Fitting an antibody to a PIN-family toxin from Treponema

How does an antibody hold a surface that mixes oily side chains, polar groups and exposed backbone? Covering hydrocarbon is usually rewarded, but every polar group taken out of water needs a new partner. That is the problem posed by our site, a patch of helix, strand and loop on the putative PIN-family toxin component of a toxin-antitoxin system from an uncultured Treponema species.

The target sequence, possibly one domain of the protein, is: MKIFCVVDTNVIVSALLKRTSIPGKVVQHILAGIVIPVFSKEILSEYKEVLSRKKFSFSSKVIEDVIKMIIKNGIELSGIQTEEKPSDPKDMIFYEVTMDSRQTQDTFLVTGNIKDFPIKPFIVTPKKMMEIIEENKKGKRE

The starting binder, an antibody Fv, is: VH: EVQLLESGGGLVQPGGSLRLSCAASGFTFSSKLMSWVRQAPGKGLEWVSAISGRRGTTYYADSVKGRFTISRDNSKNTLYLQMNSLRAEDTAVYYCAKLSYYDDYWGQGTLVTVSS VL: DIQMTQSPSSLSASVGDRVTITCRASQSVNQFLNWYQQKPGKAPKLLIYAADTLQSGVPSRFSGSGSGTDFTLTISSLQPEDFATYYCQQFRYRAGATFGQGTKVEIK

This is the structural model for those sequences.
């Protein structure tokens, strides 16, 4: 069964800083087409802006290649309004796109800052996301 | 158990109007994308329209844009299709459907006949 | 709207034959392609999703393959209950769960 996820920008930052990290493993499954990324135009714009910050020193080619593979392997949605809101307004689009995607398939929101979002079983850390991915490979369901 | 029940089909003259309804049960209707799919007699399936949950974003096939309006009433768990300026080629069985990436649920369909 | 073209429009085959149906999308739908089976007088039924993954309860003689624009449904050994019309449907774009025109499979 394919796994769908919306990925918080900081997870991608952490992945590019250290590809062998748990965020790195999550992102590798996305780039390999094993996990299907879900995003919006606003989310992609944030990825491009944040990854390009000088403090990270990522090459423009690496940034472009990662974004291109996310687009190629994934689904673009615009998000839906929700009554529940994240504590930080900048997180609204990630939650809204997750809820939009969940209209047609189970979808996880992957973030290192789960406390910034409503408490939901589908809002998970990169560690929990890797546990779910590994269980799915073995045919287990949760 | 997901259940979808269409109603409102019938005979109508060209240029006329008809409103289809679909009563939904067995799932959280207000949060799910709902679709209309039609099938002309002896012909293939044709996607007609879809509406997102909550926000109510609507999608239409080119063949019905400007003539059909999809809507929902989440308090009544009901999906609607308002069909205006009907043409003979709109004659079909209309299915209410809840289609997801890996699951499908269909009503039994309601027949719309557009004939003079 | 994205166009989905199936081939052939119909075919006849004997029980035990291998049957191949193709579907072509007018633009890439990646792996987001479903196959449906419809028997006369019945609503369609999801057979394969994500191009190659069998829905629960679907016999292993059914298989799907392809990615991007070109997709194939295969029935490895046709059975009498496989008499039906088969449809592909793209699921990458929300504005059109667009279907192919169908392929009618007749059993000799």
């Amino acid at each position: 069964m394919k796994i769908f996820c919306v990925v918080d920008t900081n997870v991608i930052v952490s992945a590019l800083l250290k590809r062998t990290s748990i965020p790195g493993k999550v992102v590798q499954h996305i780039l390999a087409g094993i996990v299907i990324p879900v995003f919006s135009k606003e989310i992609l714009s944030e990825y491009k802006e944040v990854l390009s910050r000088k403090k990270f020193s990522f090459s423009s080619k690496v940034i472009e290649d990662v974004i291109k593979m996310i687009i190629k392997n994934g689904i673009e949605l615009s998000g839906i309004q929700t009554e529940e809101k994240p504590s930080d307004p900048k997180d609204m689009i990630f939650y809204e796109v997750t809820m939009d995607s969940r209209q047609t398939q189970d979808t996880f929101l992957v973030t290192g800052n789960i406390k910034d979002f409503p408490i939901k079983p589908f809002i998970v850390t990169p560690k929990k996301m890797m546990e779910i991915i590994e269980e799915n490979k073995k045919g287990k369901r949760e | 158990e997901v259940q979808l029940l269409e109603s409102g089909g019938g005979l109508v003259q060209p240029g006329g109007s008809l409103r289809l309804s679909c009563a939904a049960s067995g799932f959280t209707f207000s949060s799910k994308l709902m679709s209309w799919v039609r099938q002309a007699p002896g012909k293939g399936l044709e996607w007609v329209s879809a509406i997102s949950g909550r926000r109510g974003t609507t999608y239409y096939a080119d063949s019905v844009k400007g003539r059909f309006t999809i809507s929902r009433d989440n308090s009544k768990n009901t999906l609607y299709l308002q069909m205006n300026s009907l043409r003979a080629e709109d004659t079909a069985v209309y299915y209410c459907a809840k289609l997801s990436y890996y699951d499908d649920y269909w009503g039994q369909g309601t027949l719309v006949t557009v004939s003079s | 709207d994205i166009q989905m073209t199936q081939s052939p429009s119909s075919l006849s085959a004997s029980v035990g034959d291998r049957v191949t149906i193709t579907c072509r999308a007018s633009q890439s739908v990646n792996q987001f392609l479903n196959w449906y089976q419809q028997k006369p007088g019945k609503a369609p039924k999801l057979l394969i999703y994500a191009a190659d993954t069998l829905q629960s309860g679907v016999p292993s003689r059914f298989s799907g393959s392809g990615s991007g624009t070109d997709f194939t449904l295969t029935i490895s050994s046709l059975q009498p209950e496989d008499f039906a019309t088969y449809y592909c449907q793209q699921f990458r774009y929300r504005a059109g769960a667009t279907f192919g025109q169908g392929t009618k499979v007749e059993i000799k």

Every structure and every change in binding here comes from computation, and none from experiment. Residues are numbered sequentially along each chain, not by an antibody scheme. A script chooses the edits, and each variant is built on, and compared with, the best design so far, the incumbent.

At the start, heavy-chain Lys32, Leu33 and Gly53 gather around the target's Gln103, while heavy-chain Tyr101 pairs backbone to backbone with the target's Thr104. Light-chain Phe32 covers the target's Ile36 and Ile75, and light-chain Arg94 forms a salt bridge with its Asp100.

We begin with light-chain Tyr49 to Leu, and computed binding goes down. This framework tyrosine has no lasting contact with the target, yet with leucine the complex cannot be placed reliably. The contacts offer no explanation, though the ring may support neighbouring loops.

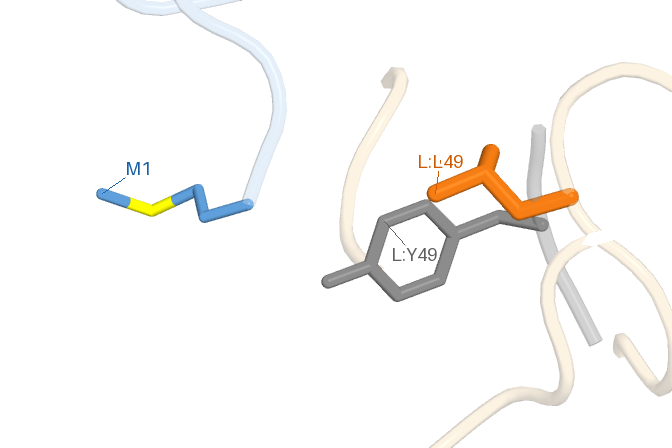
Light-chain Tyr49 to Leu near target Met1, with the old side chain gray, the new one orange and target residues blue. Dashes in these pictures mark polar contacts in a single prediction; the discussion ignores those that don't recur across predictions.

The next variant combines heavy-chain Ser31 to Leu with heavy-chain Ser100 to Gly, and the modelled interface improves. Position 31, in CDR-H1, only grazes the target's Gln103 before and after. In CDR-H3, Ser100 rests against the target's Thr104, which glycine hardly reaches. Elsewhere, heavy-chain Arg54 gains a salt bridge with target Glu84, and heavy-chain Tyr102 meets target Phe4. Glycine may let the loop settle differently, but neither edit can claim the credit alone. Both carry forward.

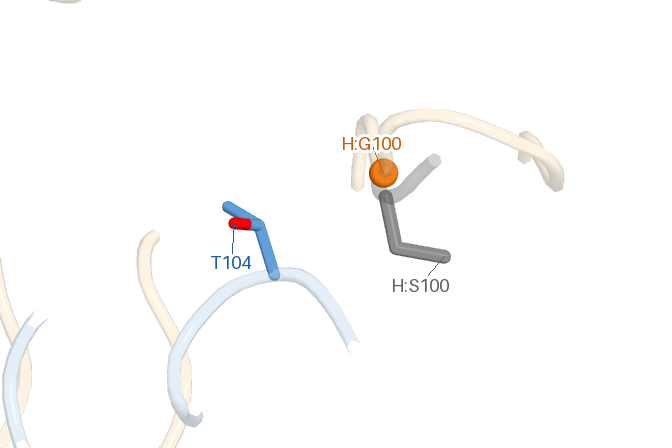
Heavy-chain Ser100 to Gly, with target Thr104.

With heavy-chain Gly100 to Pro, the modelled interface deteriorates. Proline restores contact with the target's Thr104, but the newly gained contacts with its Glu84 and Phe4 disappear. Proline's ring restricts the backbone, which suggests that freedom in this loop is worth more than the local contact. Glycine stays.

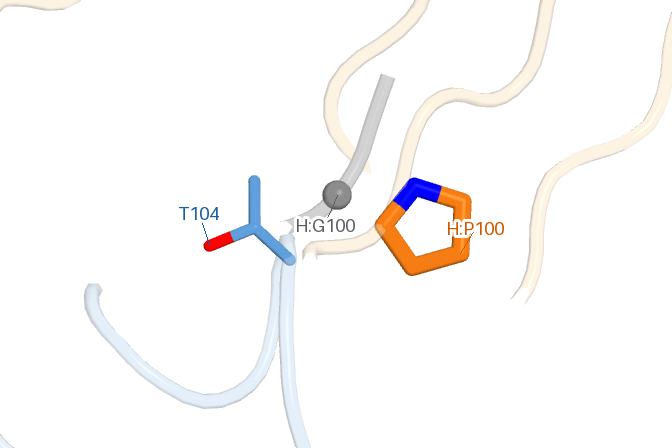
Heavy-chain Gly100 to Pro, with target Thr104.

Heavy-chain Leu33 to Asn sends computed binding sharply down. Leucine, in CDR-H1, lies against the target's Gln103, whereas asparagine leaves no dependable model of the complex. The two are similar in size, so the likely cost is putting a polar amide where hydrocarbon serves well.

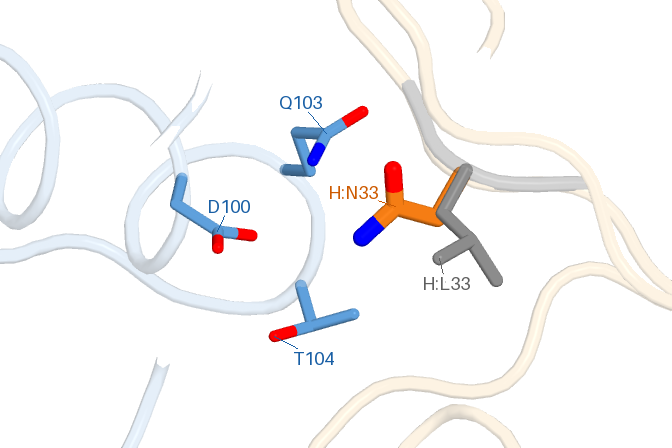
Heavy-chain Leu33 to Asn, with the variant laid onto the earlier pose beside target Asp100, Gln103 and Thr104.

Now take heavy-chain Gly100 to Thr together with light-chain Tyr49 to Phe. The modelled interface deteriorates badly. In the incumbent, these residues just brush the target's Thr104 and Lys2, respectively, and after the edits the docking is uncertain. A branched side chain could crowd the loop, or the tyrosine hydroxyl could matter, and we cannot separate the two.

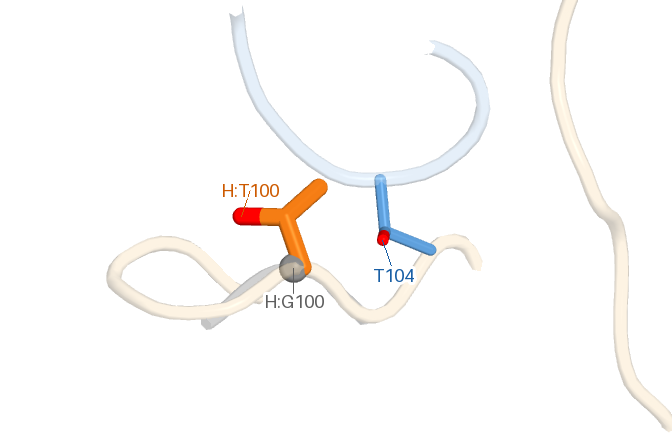
Heavy-chain Gly100 to Thr, with target Thr104.

For heavy-chain Tyr102 to Gln, computed binding goes up. This CDR-H3 tyrosine lies across the target's Met1, Phe4 and Gln105 and hydrogen-bonds to the backbone of its Asp106. Glutamine trades all that for a hydrogen bond to the backbone of target Lys2, and the salt bridge from heavy-chain Arg54 to target Glu84 goes too. A slender polar side chain apparently suits the target's N-terminus better than a ring does. This variant becomes the incumbent.

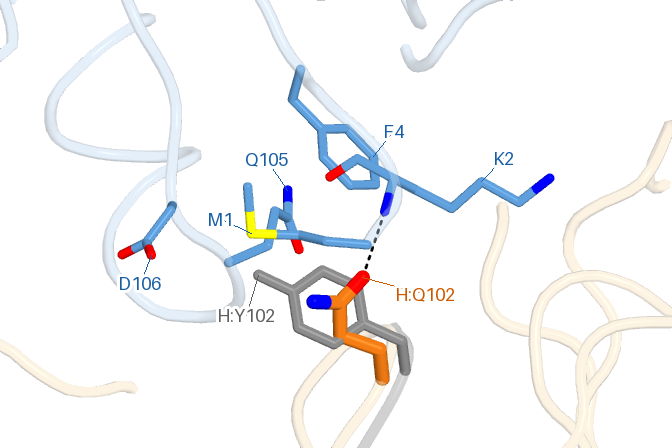
Heavy-chain Tyr102 to Gln, with target Met1, Lys2, Phe4, Gln105 and Asp106.

Pairing heavy-chain Gln102 to Asp with light-chain Arg92 to Trp brings a steep fall in computed binding. The glutamine and the CDR-L3 arginine each hydrogen-bond to target backbone, at Lys2 and Ile71 respectively, and their replacements yield no trustworthy complex. Aspartate is shorter and cannot donate a hydrogen bond from its side chain, while tryptophan is bulky and stiff. Either could be responsible.

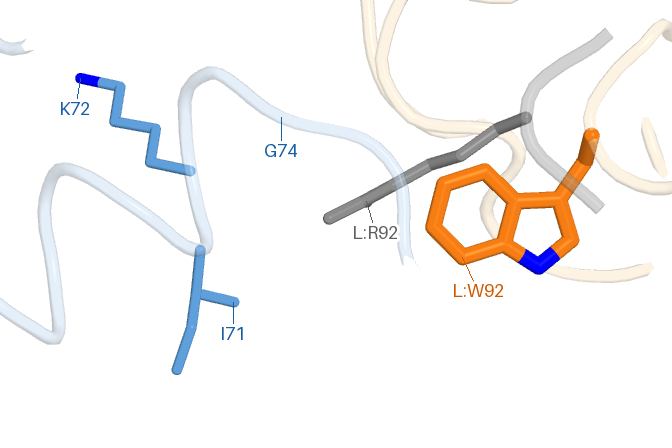
Light-chain Arg92 to Trp, with target Ile71, Lys72 and Gly74.

In CDR-H2, heavy-chain Ser52 to Thr comes with heavy-chain Arg54 to Tyr, and the modelled interface improves. Serine only skims the target's Ile80 and Gln103, whereas threonine, with its extra methyl, sits against both. Arginine hovers by the target's Gln81, Glu83 and Met99, whereas tyrosine settles onto its Ile80 and Thr82. Better coverage of the hydrophobic Ile80 is a plausible reason, with the credit belonging to the pair. We keep both.

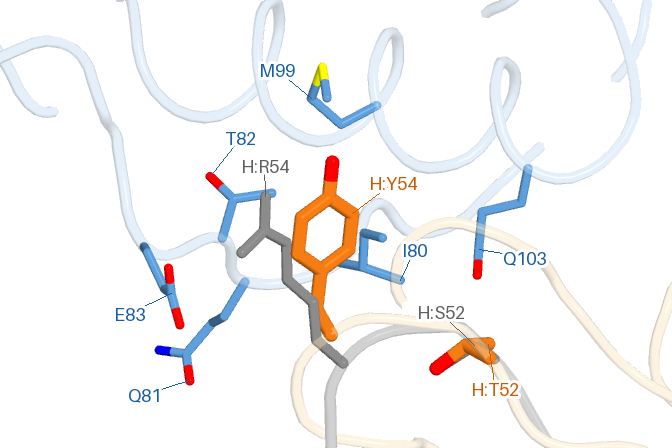
Heavy-chain Ser52 to Thr and Arg54 to Tyr, with target Ile80, Gln81, Thr82, Glu83, Met99 and Gln103.

Heavy-chain Leu33 to Thr makes the modelled interface deteriorate severely. Threonine replaces leucine's packing with a hydrogen bond to the same target residue, Gln103, while heavy-chain Tyr101 loses its backbone pairing with target Thr104. As with asparagine, a polar group seems a poor substitute for nonpolar bulk, even when it finds a partner.

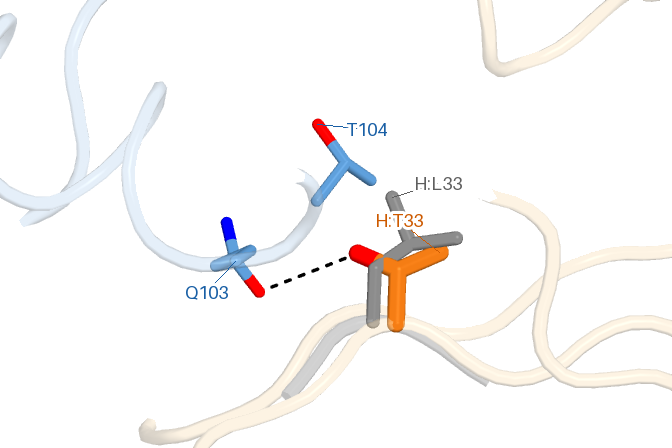
Heavy-chain Leu33 to Thr, with target Gln103 and Thr104.

When heavy-chain Leu33 to Thr is joined by light-chain Phe91 to Glu, computed binding again goes far down. The incumbent's leucine and CDR-L3 phenylalanine lean on the target's Gln103 and Thr104, respectively, and the variant has no convincing placement. Burying a carboxylate could be costly, but the threonine alone already causes a large loss, so we learn little about glutamate.

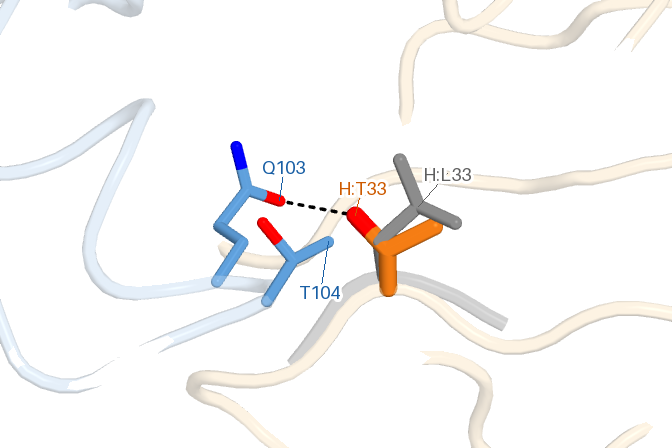
Heavy-chain Leu33 to Thr in the paired variant, with target Gln103 and Thr104.

With heavy-chain Leu33 to Phe, computed binding goes up. The ring keeps leucine's contact with the target's Gln103 and extends to its Thr104. Light-chain Phe91 comes away from that threonine, and light-chain Arg94 from target Leu77, but the exchange is favorable overall. Taken together, the edits at this position point to a large nonpolar side chain, and phenylalanine joins the incumbent.

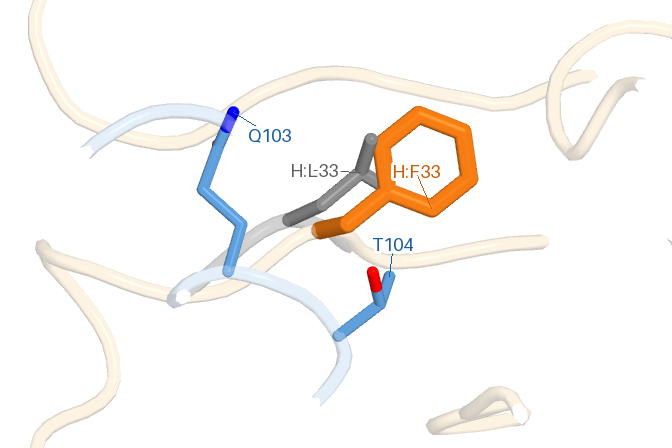
Heavy-chain Leu33 to Phe, with target Gln103 and Thr104.

Heavy-chain Gln102 to Phe lowers computed binding. The ring spreads over the target's Met1, Lys2, Phe4 and Gln105, but gives up the hydrogen bond to the Lys2 backbone. Glutamine has now outperformed both tyrosine and phenylalanine, so that bond probably matters more than broad coverage.

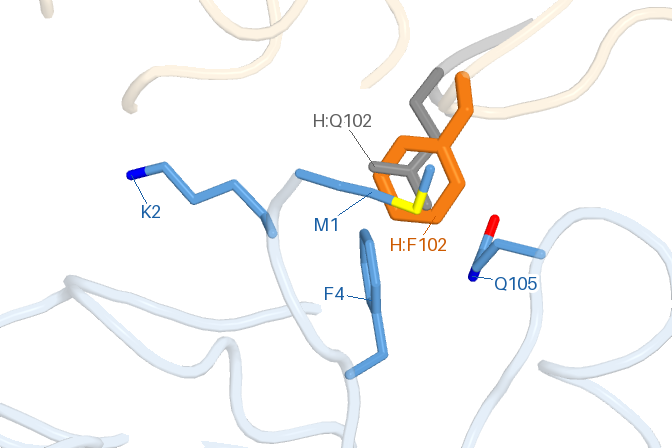
Heavy-chain Gln102 to Phe, with target Met1, Lys2, Phe4 and Gln105.

Combine heavy-chain Gly100 to Ala with light-chain Tyr49 to Leu, and the modelled interface deteriorates greatly. Alanine presses on the target's Thr104, which glycine scarcely meets, and leucine loses tyrosine's faint contact with target Met1 and Lys2. Heavy-chain Gln102 swaps its backbone hydrogen bond for contact with target Met1, and heavy-chain Tyr101 leaves target Ile36. New hydrogen bonds from light-chain Gln31 and Arg92, to target Lys2 and the Ile71 backbone, do not compensate. The leucine edit was unfavorable by itself earlier, so alanine's share is unclear.

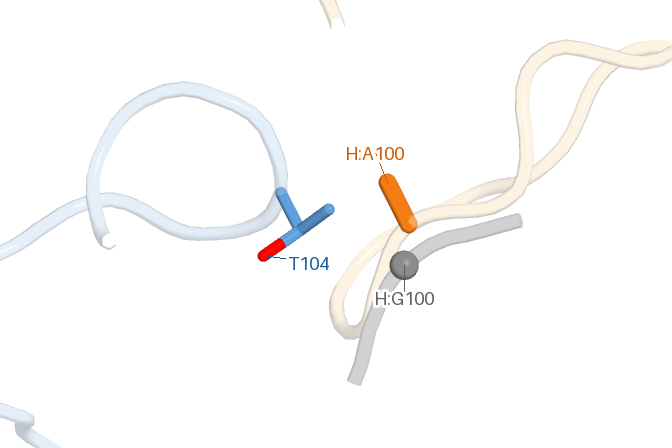
Heavy-chain Gly100 to Ala, with target Thr104.

Heavy-chain Thr52 to Glu, made with light-chain Ala50 to Asp, drives computed binding far down. The antibody adopts a different pose. The glutamate grazes target Leu77, where threonine lightly met Ile80 and Gln103. In CDR-L2, alanine just reached target Lys2, but aspartate hydrogen-bonds to target Ser45 and forms a salt bridge with target Lys48, both outside our site. The added negative charges may disfavor the original arrangement, and the new pairing does not make up for leaving it.

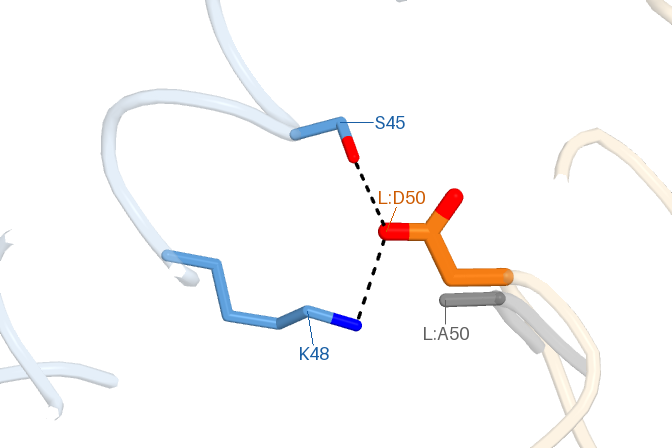
Light-chain Ala50 to Asp, with the old binder laid onto the new pose beside target Ser45 and Lys48.

Light-chain Phe32 to Leu plus light-chain Arg92 to Tyr leaves computed binding essentially unchanged. The CDR-L1 phenylalanine spans the target's Ile36, Asn73, Gly74 and Ile75, of which leucine keeps only Ile75. Tyrosine rests on Ile75, which arginine by now hardly contacts, and hydrogen-bonds to the backbone of target Glu76. Heavy-chain Tyr101 loses target Lys2 and Ile36, while light-chain Gln31 takes up Ile36, and further backbone hydrogen bonds appear. Gains and losses seem to cancel, and the incumbent stays.

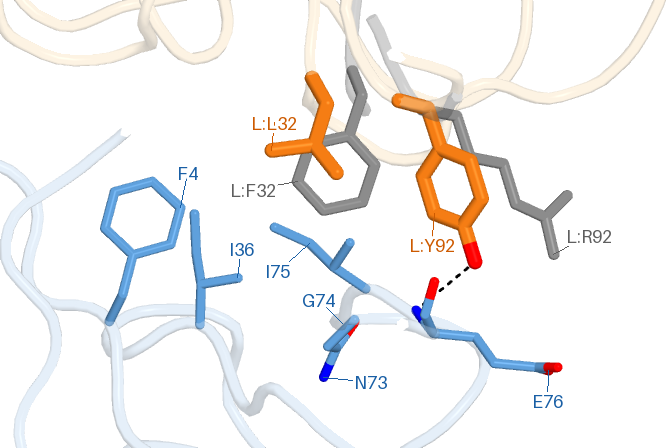
Light-chain Phe32 to Leu and Arg92 to Tyr, with target Phe4, Ile36, Asn73, Gly74, Ile75 and Glu76.

After heavy-chain Leu31 to Val, the modelled interface holds about level. Both side chains make only glancing contact with the target's Gln103, so this position probably contributes little directly. Leucine remains.

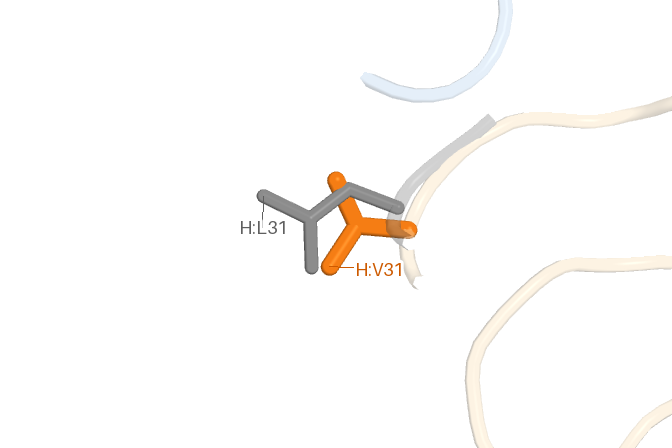
Heavy-chain Leu31 to Val, with no target residue close enough to be drawn.

Heavy-chain Gly53 to Thr takes computed binding down. Threonine preserves glycine's backbone hydrogen bond to the target's Gln103 and adds side-chain contact there. Heavy-chain Phe33 also gains a backbone hydrogen bond with that glutamine, and heavy-chain Tyr54 and Arg55 reach target Gln81. These gains do not explain the loss, though a branched residue may strain this CDR-H2 turn.

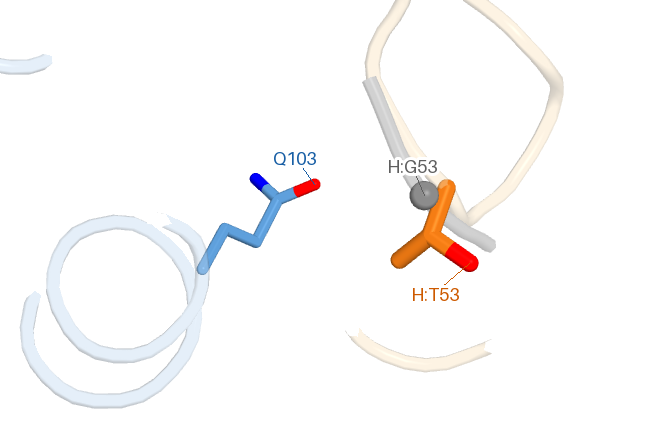
Heavy-chain Gly53 to Thr, with target Gln103.

The best design overall is therefore the incumbent carrying heavy-chain Ser31 to Leu, Leu33 to Phe, Ser52 to Thr, Arg54 to Tyr, Ser100 to Gly and Tyr102 to Gln, with the light chain unchanged. Its computed binding is far above that of the start, and its interface is predicted with confidence.

Its sequence is: VH: EVQLLESGGGLVQPGGSLRLSCAASGFTFSLKFMSWVRQAPGKGLEWVSAITGYRGTTYYADSVKGRFTISRDNSKNTLYLQMNSLRAEDTAVYYCAKLGYQDDYWGQGTLVTVSS VL: DIQMTQSPSSLSASVGDRVTITCRASQSVNQFLNWYQQKPGKAPKLLIYAADTLQSGVPSRFSGSGSGTDFTLTISSLQPEDFATYYCQQFRYRAGATFGQGTKVEIK

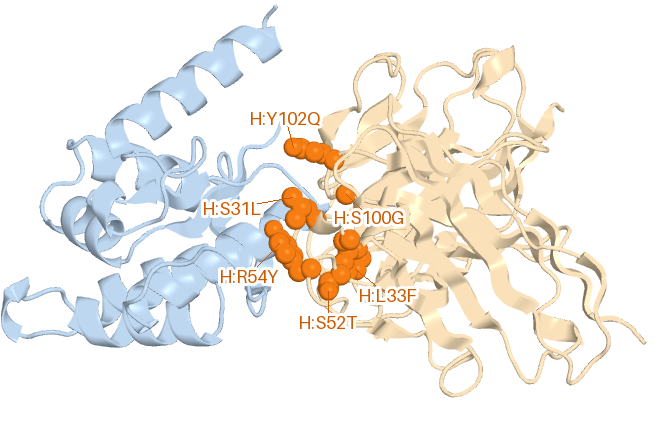
The whole final complex, with the target pale blue, the binder pale orange and side chains that differ from the start as orange spheres.

So what does this target want? The predictions favor a large nonpolar side chain at heavy-chain 33, with phenylalanine the best of those tried, against the target's Gln103 and Thr104. Around it, heavy-chain Lys32 and Gly53 hydrogen-bond to the target's Arg102 backbone and Gln103, and heavy-chain Tyr101 pairs with the Thr104 backbone while covering the target's Lys2, Phe4, Ile36 and Gln105. They also favor glutamine at heavy-chain 102, reaching the target's Lys2 backbone, and threonine and tyrosine together at heavy-chain 52 and 54, near its Ile80.

On the light-chain side of the modelled interface, Phe32 covers the target's Ile36 and Ile75, Asn30 and Gln31 hydrogen-bond to the backbone of its Lys72 and Asn73, and Arg94 pairs with its Asp100. None of these is edited alone, so their individual worth remains open.

The predictions favor keeping glycine at heavy-chain 53 and 100, and tyrosine at light-chain 49. They argue against small polar residues at heavy-chain 33, aromatic rings at heavy-chain 102, and acidic residues introduced together at heavy-chain 52 and light-chain 50. Above all, they favor judging a new contact by what it displaces, because on this surface touching more of the target often comes with weaker computed binding.